The binder covers a mostly helical surface of bacterial 6,7-dimethyl-8-ribityllumazine synthase, where exposed hydrophobic side chains lie among charged residues and short loops.

Target: MNRIEANLIAEGLKFAIVSTRWNHFIVDRLVEGAELAFVQHGGRSEDLDHYLAPGSYEVPLIARRLAESGRYDAVVCLGAVIKGDTDHYDFVAGGAANGILNTSLHTGVPVAFGVLTTDTVEQAMNRAGIKAGNKGAEAVLAMVETVNLLRQV

Starting binder: HTRRERRLARAERLLARLDELIATSENKMKISLFKFLRNALRDIYDYDINTPEDDELDEKLDQQVKSIRDFARSIPEDKDINEDTLDR

The binder's second helix lies along target Val121 to Lys131, and its third reaches from target Gln40 to Phe25. All structures and outcomes here are computed rather than measured, with each effect judged by comparing predicted interfaces. Every swap is in the binder, and each mutant is compared with the parent, the best design so far.

## Ser32Arg

Ser32Arg is expected to help. The serine, on the second helix, only grazes target Glu122, whereas arginine has the length and charge to form a salt bridge with it. This mutant becomes the parent.

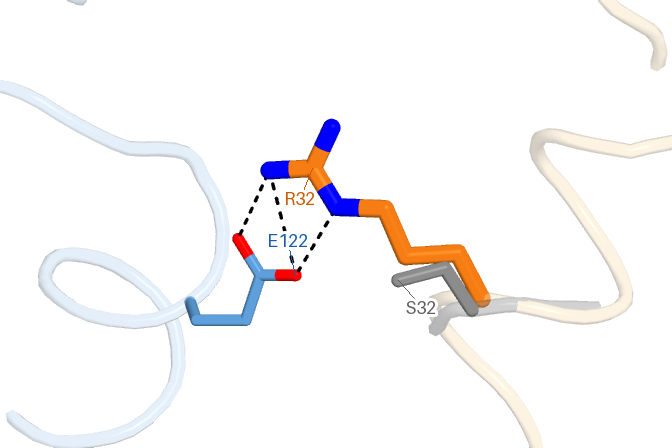
Ser32Arg beside target Glu122, with the old side chain gray, the new one orange and the target blue. Dashes in these pictures mark polar contacts in a single prediction; the discussion ignores those that don't recur across predictions.

## Asp84Glu

Asp84Glu leaves the prediction essentially unchanged. This loop aspartate just brushes target Gly84 and Asp85, and glutamate finds no lasting partner, so little seems at stake. The parent stays.

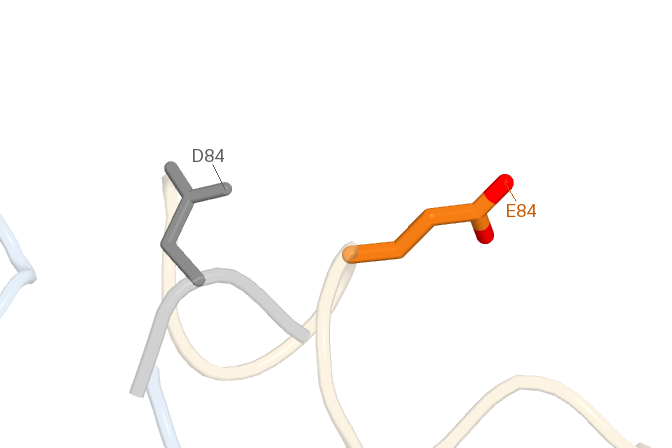
Asp84Glu, with the old binder laid onto the new pose and no target residue close enough to draw.

## Phe36Glu, Ala40Arg, Asp43Thr

With Phe36Glu, Ala40Arg and Asp43Thr, the modelled interface deteriorates sharply, and the binder cannot be placed reliably. In the parent's second helix, Phe36 rests on target Glu122, Met125 and Asn126, and Asp43 pairs with target Lys131, which Ala40 skims. The swaps remove a ring and a salt bridge while bringing like charges near target Glu122 and Lys131; any of these could be responsible.

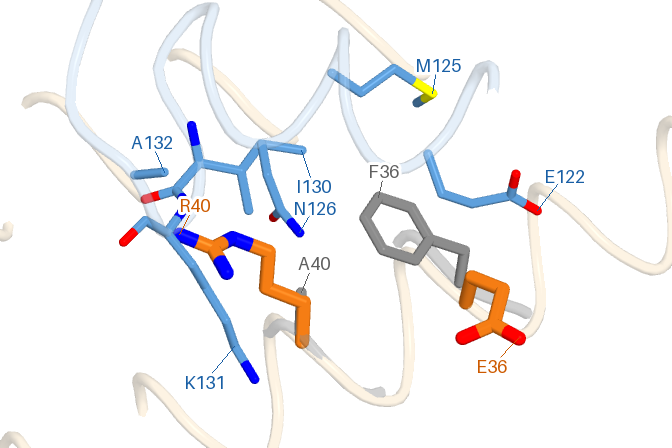
Phe36Glu and Ala40Arg laid onto the parent's pose, near target Glu122, Met125, Asn126, Ile130 and Lys131.

## Ile68Tyr

The predicted effect of Ile68Tyr is strongly negative. Both side chains reach from the third helix to target Ile130, but in the mutant binder Phe36 also meets that residue, and binder Asp43 stops packing against target Lys131. The bulky ring probably disturbs the fit around this target loop.

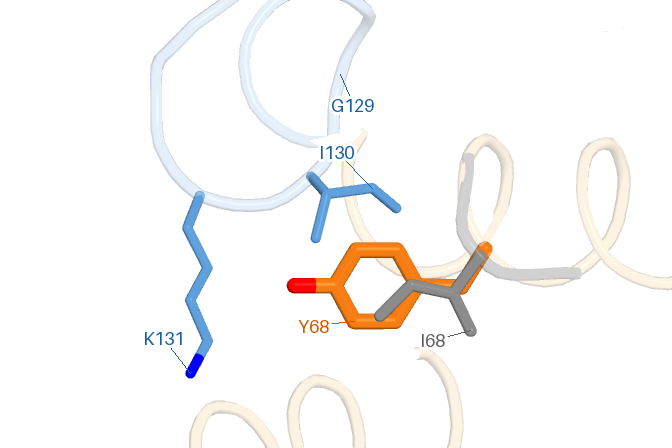
Ile68Tyr beside target Gly129, Ile130 and Lys131.

## Asp70Arg, Ser74Ala, Asp87His

Together, Asp70Arg, Ser74Ala and Asp87His come out ahead in the prediction. On the third helix, Asp70 sits uncomfortably near target Glu32; arginine turns that repulsion into a salt bridge and still lies against target Arg29. Ala74 gives up the serine's hydrogen bond to that arginine, and His87, in the tail, lightly touches target Ile82, Lys83 and Asp85.

Elsewhere, binder Leu33 trades target Glu122 for Phe25, a ring that binder Ile81 now reaches and Pro76 leaves. Binder Asp78 gains a hydrogen bond to target His24. The charge reversal is an appealing explanation, though it is not isolated. All three swaps carry forward.

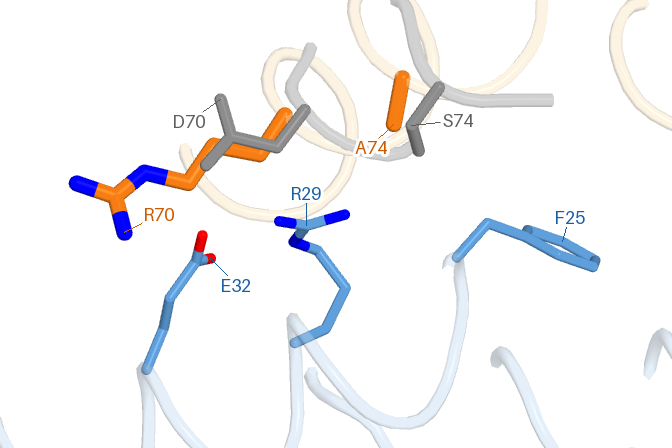
Asp70Arg and Ser74Ala with target Phe25, Arg29 and Glu32.

## Leu33Tyr, Phe71Thr, Arg88Phe

The mutant carrying Leu33Tyr, Phe71Thr and Arg88Phe is less likely to bind, by the model. Binder Phe71 spans target Phe25, Ile26, Arg29, Met125, Ala128 and Ile130, while the small threonine reaches only Met125. Tyr33 leaves target Phe25 for Glu122 and Met125, and Phe88 loses the terminal arginine's hold on target Trp22 and Asp85. The pose shifts, plausibly because the central ring is gone, though all three swaps may contribute.

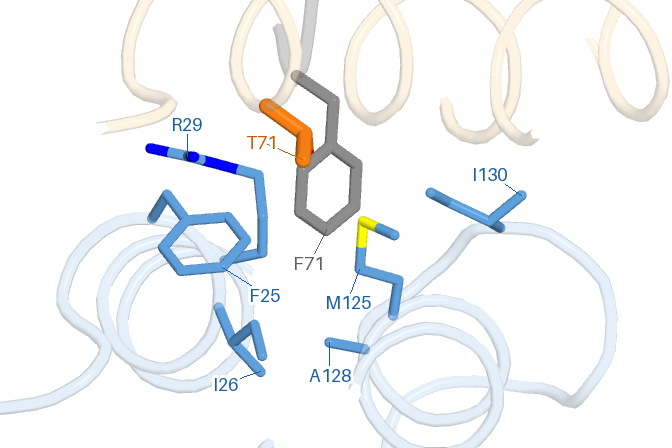
Phe71Thr among target Phe25, Ile26, Arg29, Met125, Ala128 and Ile130.

## Asp43Asn, Asp78Phe, Ile81Gln

Asp43Asn, Asp78Phe and Ile81Gln fall far behind in the prediction, with no dependable docking. Asparagine lacks the charge to pair with target Lys131. In the tail, phenylalanine cannot repeat Asp78's hydrogen bond to target His24, and glutamine puts a polar group against target Phe25. These likely costs cannot be separated.

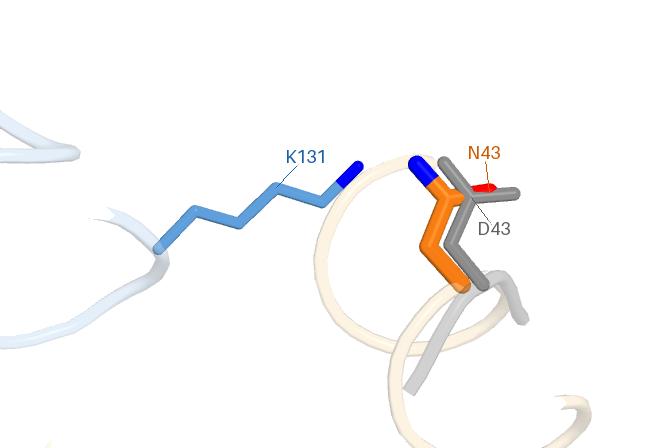
Asp43Asn laid onto the parent's pose, beside target Lys131.

## Ile68Phe, Ile75Leu, Ile81Val

The combination of Ile68Phe, Ile75Leu and Ile81Val is expected to hurt. Phe68 still meets target Ile130, and Leu75 and Val81 still meet target Phe25, so the contacts offer no clear explanation. Binder Phe36 and Leu37 now touch target Ile130 too, hinting that a ring at 68 again alters the fit.

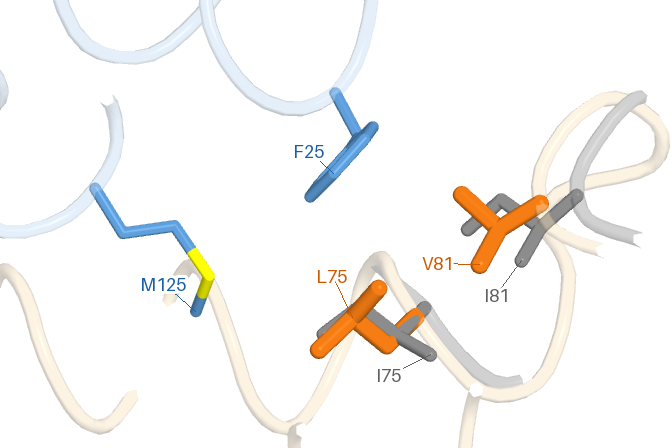
Ile75Leu and Ile81Val with target Phe25 and Met125.

## Glu59Arg

Glu59Arg makes no real difference to the modelled interface. The glutamate, on the third helix, hydrogen-bonds to target Gln40, while arginine makes no persistent contact. That peripheral bond appears dispensable, and the parent is retained.

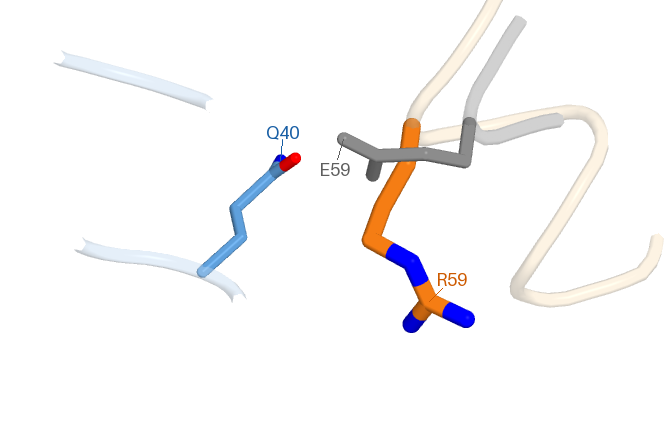
Glu59Arg near target Gln40.

## His87Asn

The predicted effect of His87Asn is neutral. Asparagine drops the histidine's glancing contacts with target Ile82, Lys83 and Asp85, which suggests that they add little. His87 remains in the parent.

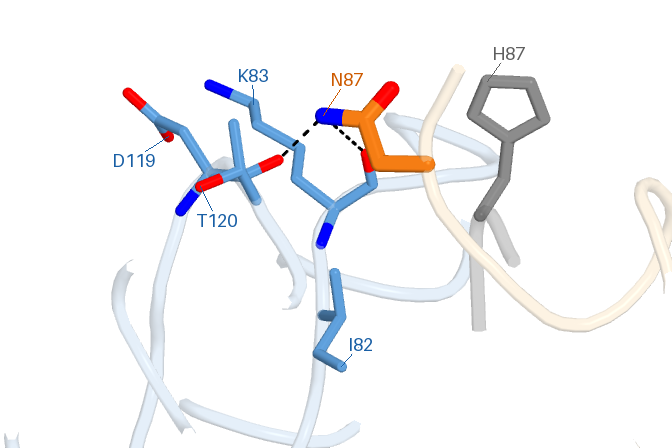
His87Asn near target Ile82, Lys83, Asp119 and Thr120.

## Ala40Lys, Ser67Ala, Arg88Tyr

Ala40Lys, Ser67Ala and Arg88Tyr make binding much less likely, by the model. Lys40 lies against target Ile130 but brings its positive charge near target Lys131, whose salt bridge with binder Asp43 disappears. Ala67 lacks the hydroxyl that bonds to the backbone of target Gly129. Tyr88 only skims target Lys83, abandoning Trp22 and Asp85. Disruption around the target's Lys131 loop is a plausible cause, but the tail changes too.

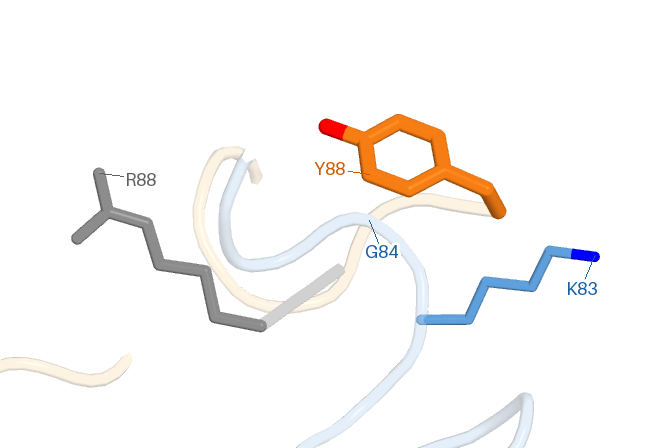
Arg88Tyr near target Lys83 and Gly84, with the old binder laid onto the new pose.

## Ile81Leu

Ile81Leu comes out level in the prediction. Leucine covers target Phe25 as isoleucine does, and binder Leu33 picks up target Met125. Either branched hydrophobic side chain seems to serve, and the parent keeps isoleucine.

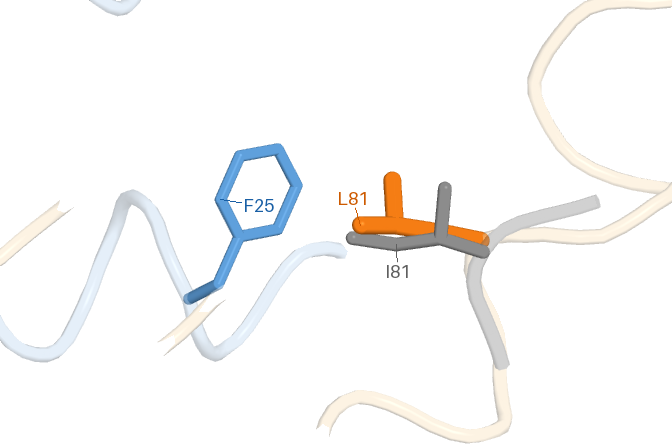
Ile81Leu against target Phe25.

## Leu33Phe, Glu59Lys, Phe71Trp

Leu33Phe, Glu59Lys and Phe71Trp are expected to hurt badly. Trp71 keeps most of the phenylalanine's neighbours and hydrogen-bonds to the backbone of target Ala128, while Phe33 adds target Met125. Lys59 loses target Gln40, a loss tolerated earlier. Binder Arg70 comes off target Arg29, and binder Asp80 replaces Asp78 in bonding to target His24. Two enlarged side chains may overfill the shared hydrophobic patch.

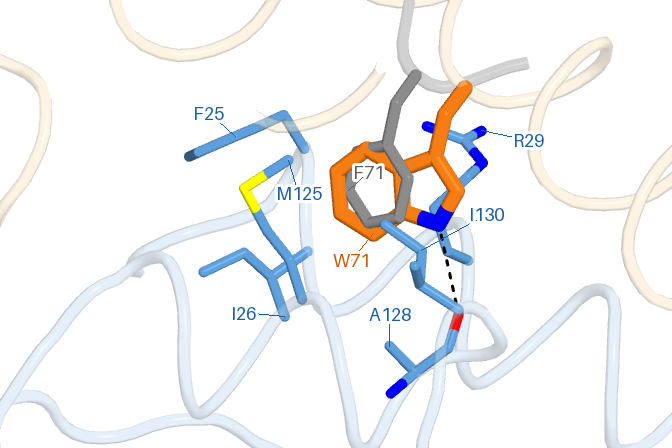
Phe71Trp among target Phe25, Ile26, Arg29, Met125, Ala128 and Ile130.

## Leu33Phe, Ala74Gly, Ile81Met

The modelled interface deteriorates greatly with Leu33Phe, Ala74Gly and Ile81Met. Phe33 moves off target Phe25 toward Glu122 and Met125, and Met81 also loses that ring. Gly74 only grazes it and may loosen the third helix. Binder Leu37 parts from target Met125, and binder Asp78 loses its bond to target His24. Poorer coverage of target Phe25 probably contributes.

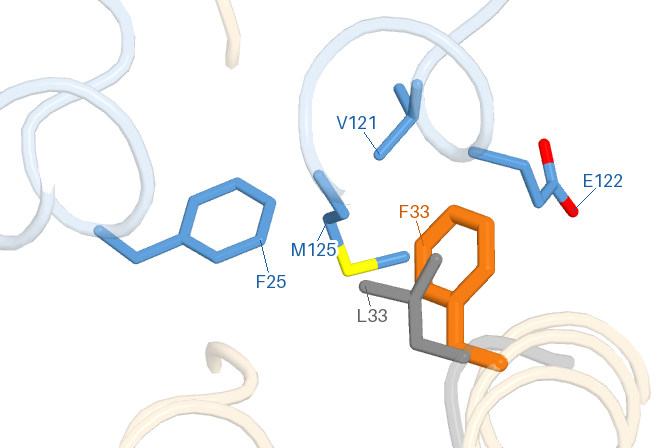
Leu33Phe with target Phe25, Val121, Glu122 and Met125.

## Asp43Gln, Ile81Val, Arg88Gly

For Asp43Gln, Ile81Val and Arg88Gly, the predicted effect is heavily negative. Gln43 reduces the salt bridge with target Lys131 to a hydrogen bond, and Gly88 has no side chain to lay on target Trp22 and Asp85. Val81 stays on target Phe25, but binder Arg70 no longer packs against target Glu32. Losing the two charged side chains may matter most, though neither is tested alone.

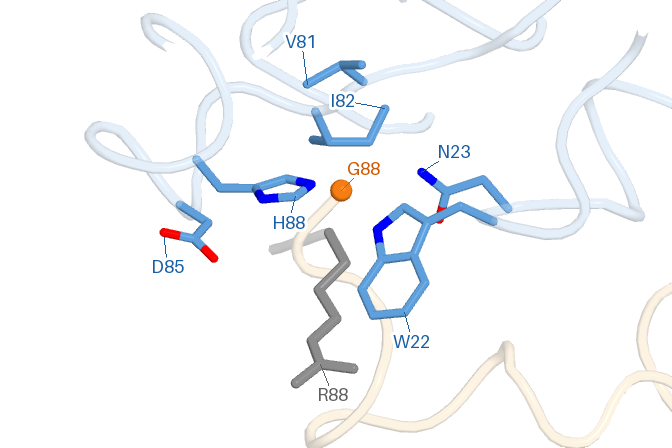
Arg88Gly near target Trp22, Asn23, Ile82 and Asp85.

## Leu33Asn

Leu33Asn alone is far less likely to bind, by the model, which finds no convincing placement for it. Leucine fits against target Phe25 and Val121. Asparagine is similar in size but polar, and that hydrophobic surface probably offers its amide no compensation for leaving water.

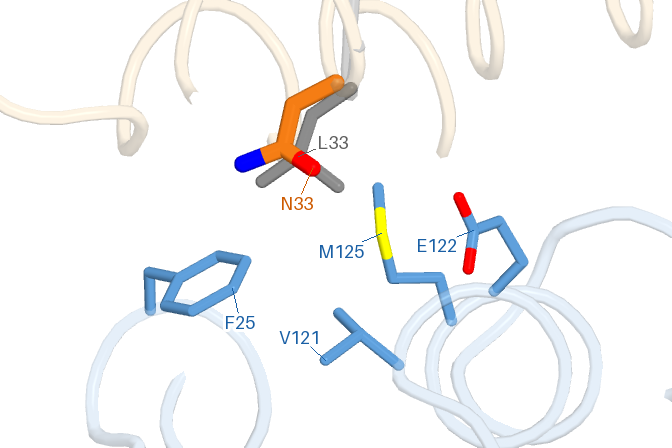
Leu33Asn laid onto the parent's pose, near target Phe25, Val121, Glu122 and Met125.

## What the target wants

The best design carries Ser32Arg, Asp70Arg, Ser74Ala and Asp87His. It comes out far ahead of the start, with a confidently predicted interface.

Final binder: HTRRERRLARAERLLARLDELIATSENKMKIRLFKFLRNALRDIYDYDINTPEDDELDEKLDQQVKSIRRFARAIPEDKDINEDTLHR

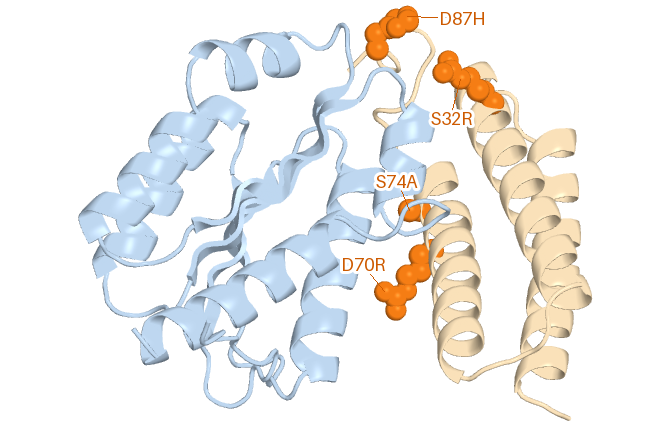
The final complex, with the target pale blue, the binder pale orange and side chains that differ from the start as orange spheres.

The predictions favor a closely fitted hydrophobic centre over target Phe25, Val121, Met125 and Ile130. The binder supplies it through Leu33, Phe36, Leu37, Ile68, Phe71, Ile75 and isoleucine or leucine at 81. Single swaps argue against a polar residue at 33 and tyrosine at 68. Larger rings at 33 and 71 also look unfavorable, although they appear only in combinations.

Around that centre, the predictions favor complementary charges: binder Arg32 for target Glu122, Arg70 for Glu32 and Asp43 for Lys131, with only the first tested alone. Binder Ser67, Asp78 and Arg88 look worth keeping for their contacts with target Gly129, His24 and Trp22, respectively. Positive charge at binder position 40, beside target Lys131, seems best avoided, while binder positions 59, 84 and 87 tolerate the single swaps tried.